Q: The target is a RusA family crossover junction endodeoxyribonuclease from Rothia.

Its sequence: MQEVSFFVPGVPVPQGSKNAGVRNGRAFMYEANKKHKPWRKKIQDAAEQYRGAFAGETPVHIEETYVFERPPSVKPSKRPHMCVKPDLDKLERSTGDSVSAAKVWQDDSRVVSRFSQKLYEDETHLPLGAHITIREVTE

The starting nanobody: QVQLVESGGGLVQAGGSLRLSCAASGFTVAGILMYWYRQAPGKEREWVAAIYGIGDTAEYADSVKGRFTISRDNAKNTVYLQMNSLKPEDTAVYYCYVLRGGQYWGQGTQVTVSA

This is the structural model for those sequences.
């Protein structure tokens, strides 16, 4: 069974939202979250050593745990879980795009199952960042 | 089954060094994300270091950066924590840890740093 795992320290950044703007009288769309590109590069760099690990039509399972700093104003007694942005599905898309760019798998369609969670640091023993495991599904 | 066994702890004077070992069985450590943690008396368990990948990429908590080195010997299926310039605040039980479908902890090894 093929398995890879890695840790990306830092602040996880979701796939950016599109915003509308006007320049020279023309409408255009732009990336709302300017930090998205550096975070995706960090994931890609951490994943690149696993290039080709899941070749072809190999089905995979991915586990993603995103750990965030709890702001001082957000008390564990009032809000134990991270029910705020960024959206978990957008974090998943950012990771999937980055892993695809690293050529760890052929494309996202190989992911047949996943488990993802978004936690404050005090809900876990894990350090801040993204903790990612990818393994081959063998029935 | 996955098992982790730490060793190498002991009593050491401040400024000294120790090397901890984490022998793994039930899986191969090569390339796998593995961690060291510690727990001081009366405190929460805290992360110390992580190692992953074929190139043995390492990450450290700020409190140990520059003093501790995580490494592994894939032939021995063992992960190490080299601890240099030890301080009394490094006194703790040290645990190795892996997340593989579940959480797996070793039983820990005591490190005591005297002033």

Where do they meet?

A: The structures and binding effects here are computed, not measured, and may be mistaken. Numbering each chain sequentially, the site spans the target's strand from Glu3 to Pro9, a helix bearing Ala46, Gln49 and Tyr50, and the loop from His125 to Pro127, with His131 nearby.

Q: Which direction does affinity move with the nanobody mutation Leu99→Tyr?

A: Downward, in the prediction. This CDR3 leucine has no steady target contact, and the variant cannot be placed reliably, so contacts don't explain the loss.

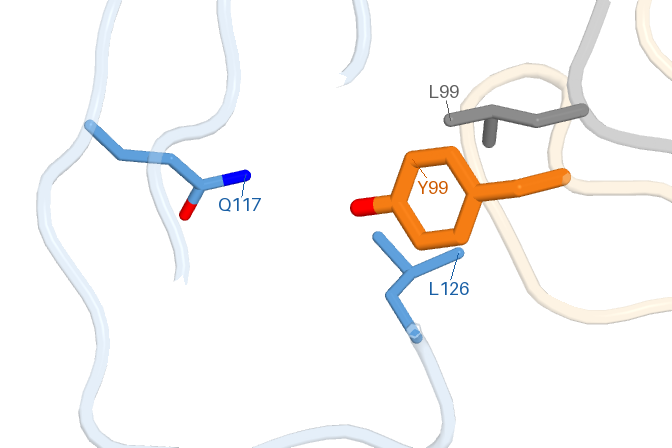
Leu99→Tyr near target Gln117 and Leu126, with the old side chain gray, the new one orange and target residues blue. Here and below, any dashes link polar atoms that lie close in one sampled model; the text goes by what most predictions agree on, which may be fewer bonds.

Q: Does the Leu33→Arg variant still hold onto the target as well as before?

A: No, it is predicted to hold on far less well. In CDR1, Leu33 lies against target Ser5, Phe6 and Phe7, and its backbone hydrogen-bonds to Ser5. Arginine yields no dependable arrangement, perhaps because its long, charged side chain fits this aromatic patch poorly.

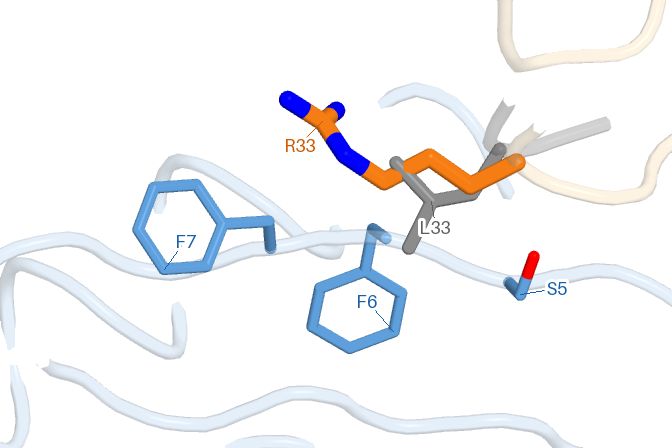
Leu33→Arg beside target Ser5, Phe6 and Phe7.

Q: I need a binder at least as good as the best design so far. Does Ile32→Val clear that bar?

A: No, its predicted binding falls short. Ile32 in CDR1 only grazes target Glu3 and Ser5. With valine, one carbon smaller, the placement becomes uncertain; the isoleucine may help shape its loop.

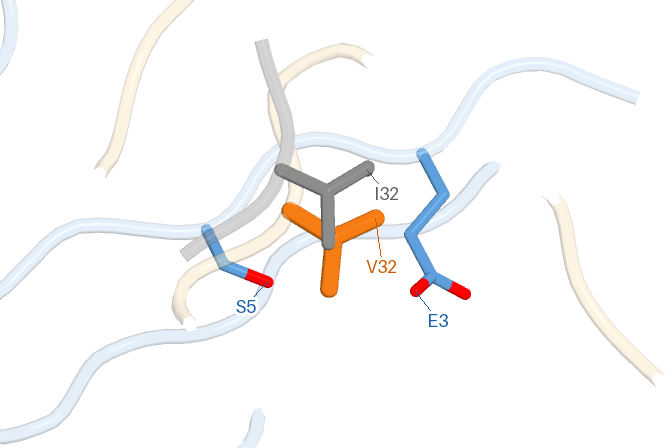
Ile32→Val beside target Glu3 and Ser5.

Q: Judge Ala30→Ser/Ile54→Pro: does binding drop?

A: Yes, modelled binding drops. Ala30 in CDR1 has no lasting contact, while the backbone of Ile54 in CDR2 hydrogen-bonds to target Gln49. Proline could distort that backbone, but no clear complex emerges, and either mutation could be responsible.

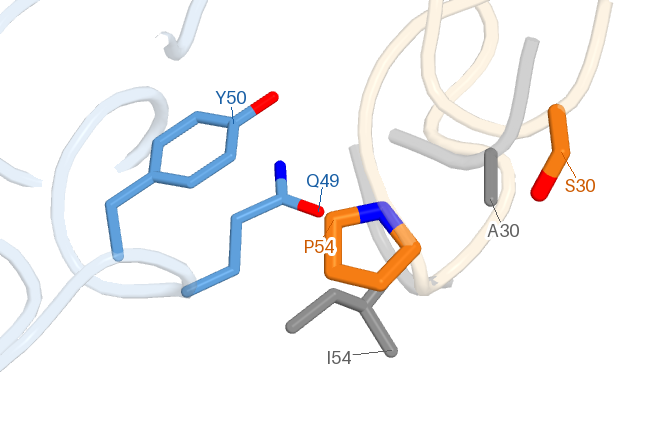
Ala30→Ser/Ile54→Pro with target Gln49 and Tyr50.

Q: Does Ile32→Leu/Tyr35→Val/Tyr52→Pro do anything to binding at all?

A: Yes, it greatly weakens predicted binding, leaving the new contacts unclear. Tyr35 in CDR1 rests against target Leu126, Pro127 and His131, hydrogen-bonding to the last, and Tyr52 in CDR2 covers target Phe6 and Ala46. Losing both rings probably strips away packing, though the mutation at 32 may contribute.

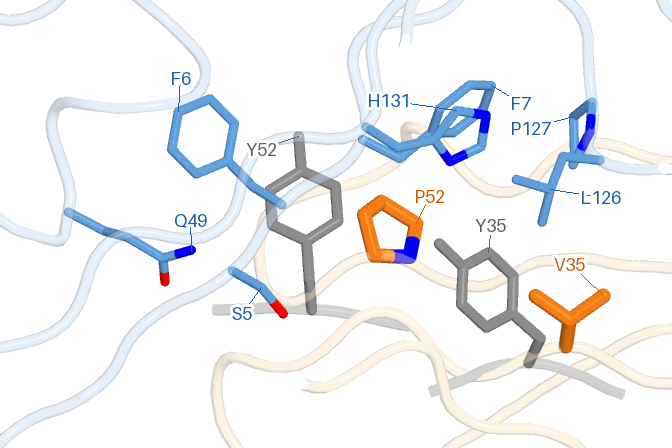
Tyr35→Val/Tyr52→Pro with target Phe6, Leu126, Pro127 and His131.

Q: Which way does affinity go with Tyr52→Phe/Gly53→Thr/Glu59→Trp?

A: Sharply downward, as computed, with no trustworthy placement. These CDR2 mutations remove Tyr52's hydroxyl, add a branched side chain where Gly53's backbone bonds to target Tyr50, and add bulk where Glu59 meets target Phe7 and Pro9. Any could disturb the fit.

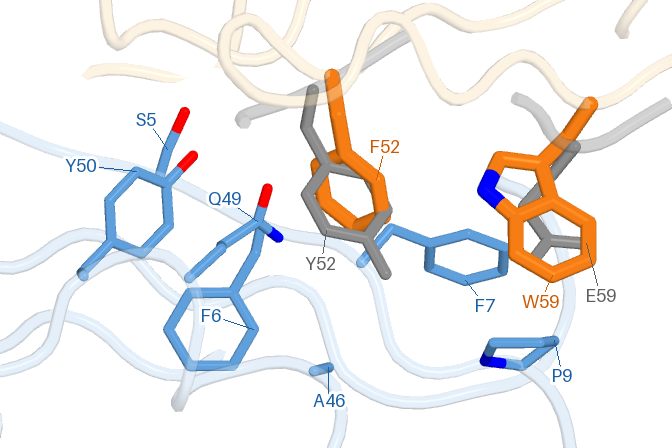
Tyr52→Phe/Glu59→Trp with target Phe6, Phe7, Pro9 and Ala46.

Q: Does Ile32→Tyr/Tyr97→Gln/Gln103→Leu hold on as well as before?

A: No, its expected grip is much weaker. Ile32 brushes the target strand, while Tyr97 and Gln103 in CDR3 skim target Leu126 and His125, respectively. Such light contacts don't explain the loss, and the new ones are uncertain.

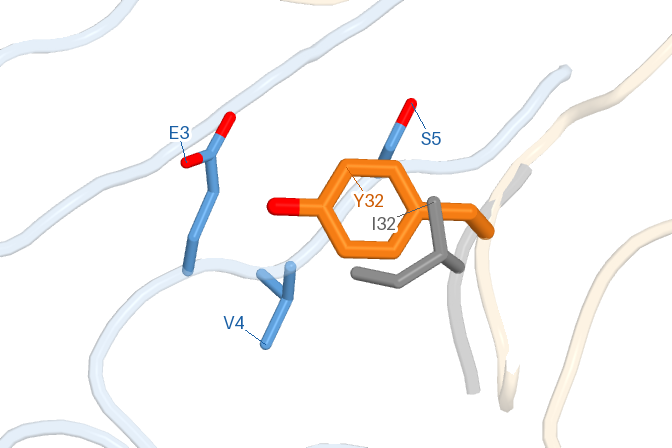
Ile32→Tyr beside target Glu3, Val4 and Ser5.

Q: Does Tyr97→Val at least match the best design so far?

A: No, it falls short in the prediction and has no settled position. Since Tyr97 only skims target Leu126, its ring might instead support CDR3. The starting design remains the reference.

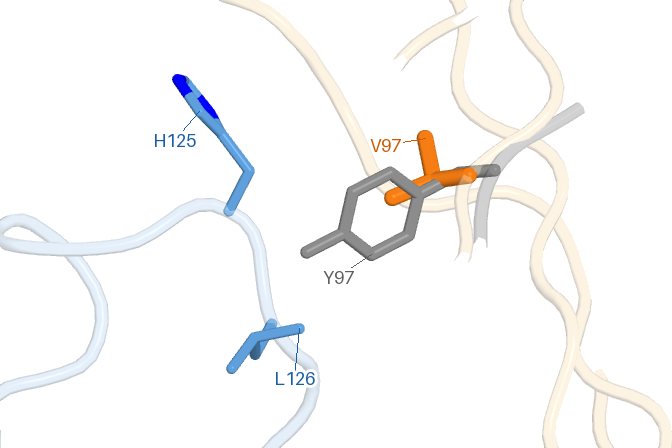
Tyr97→Val near target His125 and Leu126.

Q: Judge Arg100→His: does binding drop?

A: No, predicted binding climbs, and the mutation is kept. Arg100 in CDR3 forms a salt bridge with target Glu3; histidine hydrogen-bonds to it and lies against it, suggesting that a charge pair is unnecessary. Elsewhere, binder Tyr52 gains contact with target Tyr50, while the backbones of Leu33 and Ile54 lose their bonds to target Ser5 and Gln49.

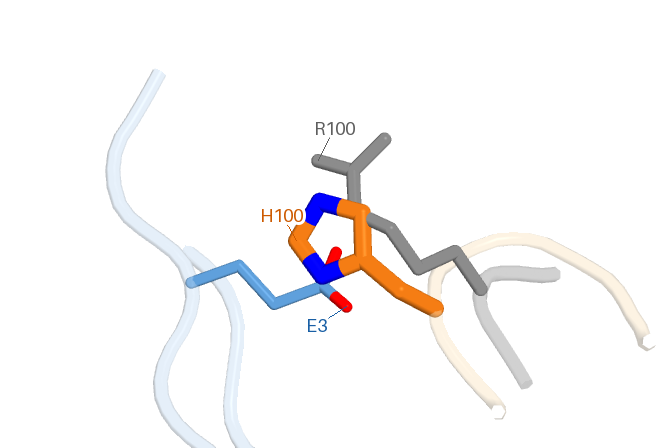
Arg100→His beside target Glu3.

Q: On that new background, does Ile54→His do anything to binding?

A: Yes, it weakens modelled binding severely. Ile54 now makes only glancing contact with target Gln49, and the variant gives no reliable complex, so the cause is unclear.

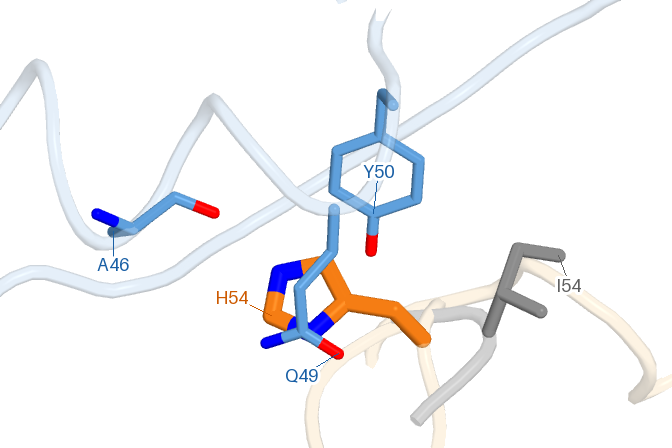
Ile54→His, overlaid on the earlier design's pose, near target Ala46, Gln49 and Tyr50.

Q: Which direction does affinity move with Tyr35→Leu?

A: Far downward, by prediction. Tyr35 sits against target Pro127 and His131 and hydrogen-bonds to His131. Leucine is hydrophobic but lacks both ring and hydroxyl, which may be why no convincing fit appears.

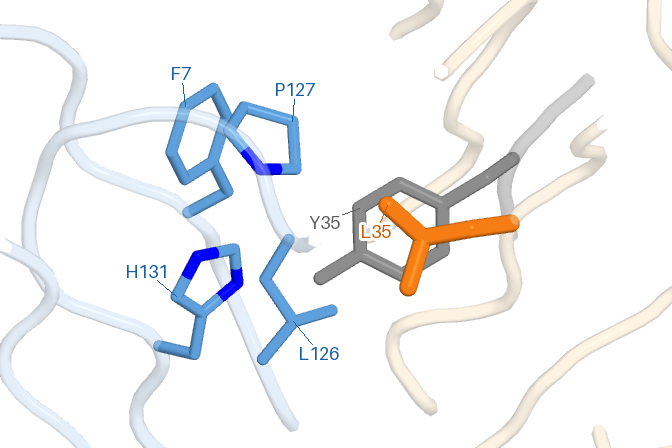
Tyr35→Leu among target Phe7, Leu126, Pro127 and His131.

Q: Does Tyr35→Arg hold on as well as the best design so far?

A: No, it is expected to hold on far less well, and its contacts are unresolved. Arginine can donate hydrogen bonds, but a flexible, charged chain seems a poor substitute for a ring against target Pro127 and His131.

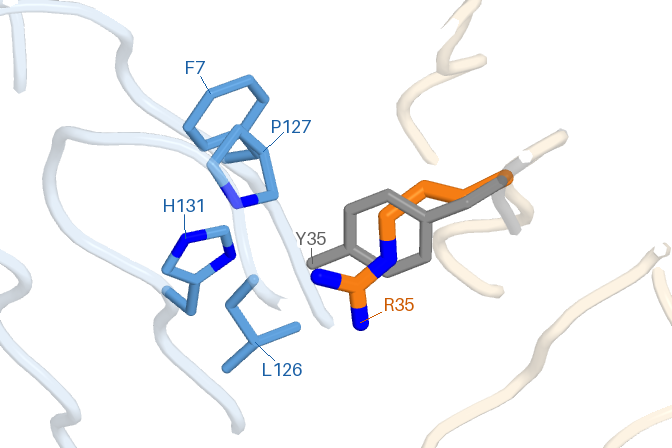
Tyr35→Arg, overlaid on the earlier design's pose, among target Phe7, Leu126, Pro127 and His131.

Q: I need to match the best design so far. Does Gln103→Asn clear that bar?

A: Yes, it surpasses it in predicted binding and is carried forward. Gln103 by now hydrogen-bonds to target His125, which the shorter asparagine hardly reaches. Binder Tyr35 also loses contact with target Pro127. However, Ile32 settles against target Glu3, and the backbone bonds to target Ser5 and Gln49 return, so the gain may come from a small reseating.

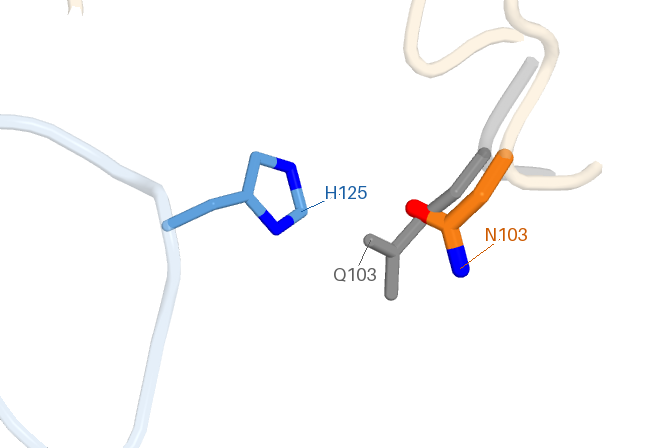
Gln103→Asn beside target His125.

Q: Judge Val29→Thr/His100→Ser: does binding drop?

A: No, computed binding rises, and both mutations stay. Position 29 in CDR1 has no steady target contact either way. Ser100 keeps the hydrogen bond to target Glu3 without histidine's packing, so a small polar group appears sufficient. The contacts don't reveal which mutation helps.

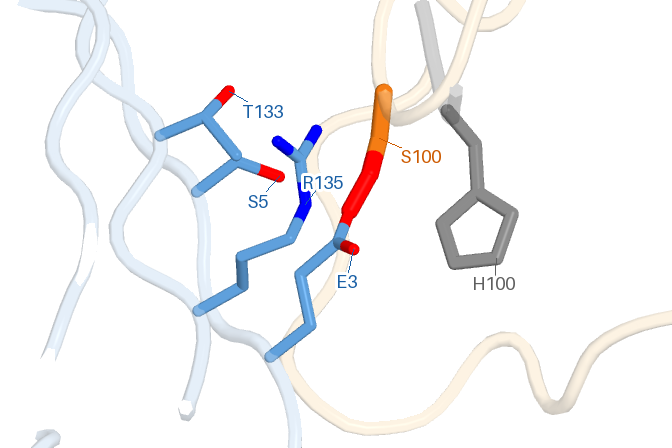
His100→Ser near target Glu3, Ser5, Thr133 and Arg135.

Q: Does Gly31→Phe/Leu33→Ile/Ser100→Arg affect binding at all?

A: Yes, it greatly weakens it in the prediction. Phe31 in CDR1 keeps glycine's backbone bond to target Ser5 and touches target Met1, Val4 and Tyr50, but loses the backbone bond to Tyr50. Ile33 retains leucine's contacts, and Arg100 restores the salt bridge to target Glu3.

Binder residues 32, 52 and 54 gain some packing, yet Trp47 leaves target Phe7, and Tyr52 leaves target Ala46 and Tyr50. The new contacts may displace more useful ones, though no single mutation can be blamed.

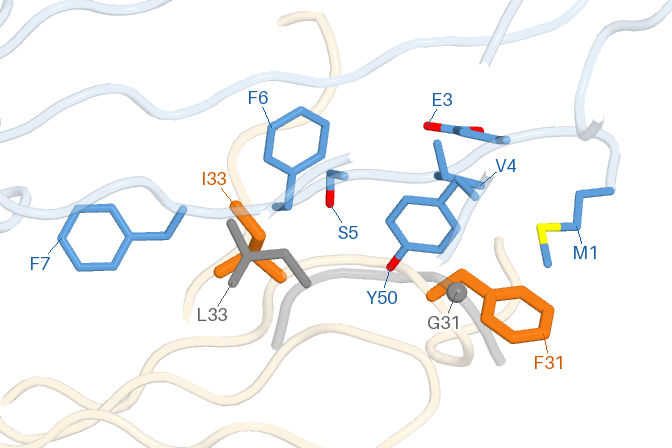
Gly31→Phe/Leu33→Ile with target Met1, Val4, Ser5, Phe6, Phe7 and Tyr50.

Q: Where does affinity go with Tyr52→Arg/Tyr97→Trp?

A: Steeply downward, as modelled, with no dependable placement. Tyr52 nestles against target Phe6, Ala46 and Tyr50, and Tyr97 now touches and hydrogen-bonds to target His125. Charge in the first patch, or a larger ring without a hydroxyl in the second, could be responsible.

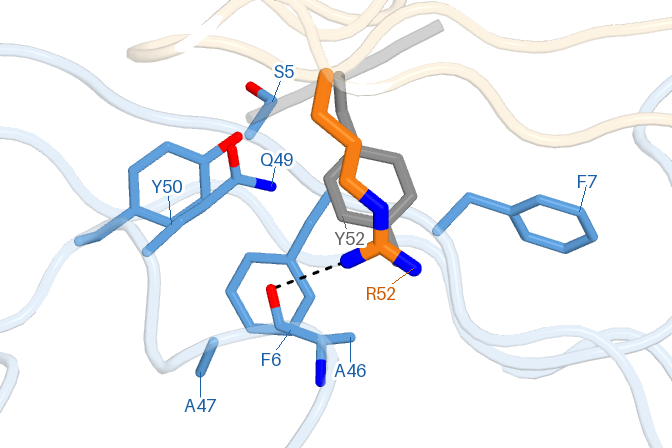
Tyr52→Arg near target Phe6, Ala46 and Tyr50.

Q: Does Ile54→His/Gly55→Ala/Leu99→Tyr still hold on as well?

A: Yes, and even better in the prediction, so all three are kept. Positions 54 and 55 retain their backbone bonds to target Gln49, and His54 leans on target Tyr50 as binder Tyr52 lets go of it. Where Leu99 grazes target Leu126 and His131, Tyr99 reaches target Glu63, adding packing and a hydrogen bond, plausibly through its hydroxyl.

His54 and Tyr99 each lower predicted binding alone in earlier designs. Their effects may depend on each other, on Ala55 or on the intervening mutations.

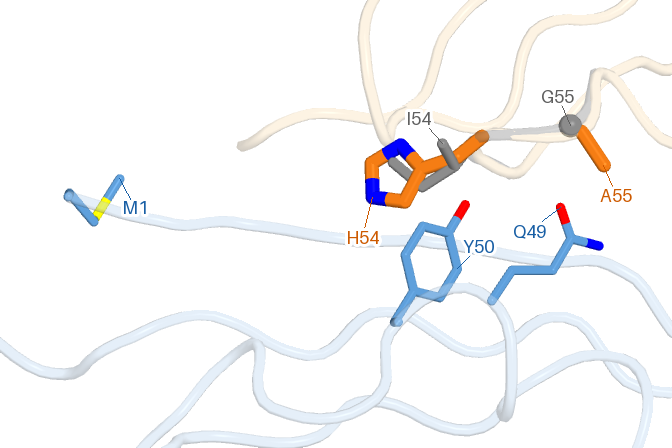
Ile54→His/Gly55→Ala near target Met1, Gln49 and Tyr50.

Q: Does Leu33→Tyr clear the bar set by that design?

A: No, its predicted binding falls far short. Leu33 still lies against target Ser5, Phe6 and Phe7, whereas the tyrosine variant finds no convincing position. As with arginine, the side chain may simply be too large.

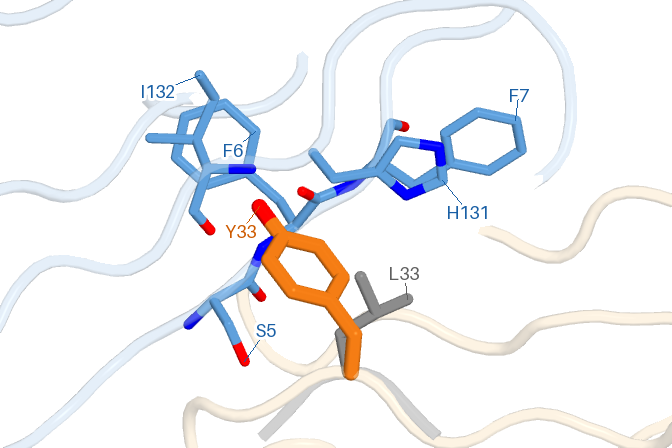
Leu33→Tyr, overlaid on the earlier design's pose, near target Ser5, Phe6, Phe7 and His131.

Q: Which design is best overall?

A: The one carrying Val29→Thr/Ile54→His/Gly55→Ala/Leu99→Tyr/Arg100→Ser/Gln103→Asn. It is predicted to bind far better than the start, with a confidently modelled interface.

Its sequence: QVQLVESGGGLVQAGGSLRLSCAASGFTTAGILMYWYRQAPGKEREWVAAIYGHADTAEYADSVKGRFTISRDNAKNTVYLQMNSLKPEDTAVYYCYVYSGGNYWGQGTQVTVSA

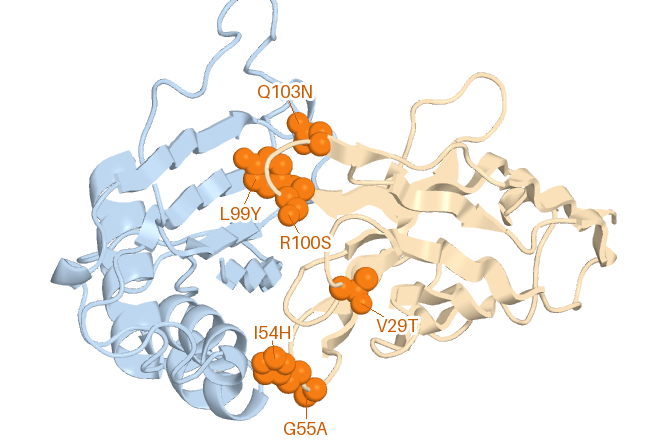
The whole final complex, with the target pale blue, the binder pale orange and side chains that differ from the start as orange spheres.

Q: What does this target want from a binder?

A: The predictions favor leucine at binder position 33 against the target strand, tyrosine at 35 against target His131, and tyrosine at 52 over target Phe6 and Ala46. Framework Trp47 covers target Phe7 and Pro127, while the binder's aromatic Tyr37, Tyr97 and Trp105 gather around target His125. Backbone bonds tie CDR1 to target Ser5 and CDR2 to target Gln49 and Tyr50.

They also favor asparagine at binder position 103 and, in combination with other mutations, a small hydrogen-bonding side chain at 100 facing target Glu3, histidine at 54 against target Tyr50, and tyrosine at 99 reaching target Glu63. They argue against enlarging Leu33, replacing the binder's interface tyrosines, or assuming that a mutation behaves alike in every background.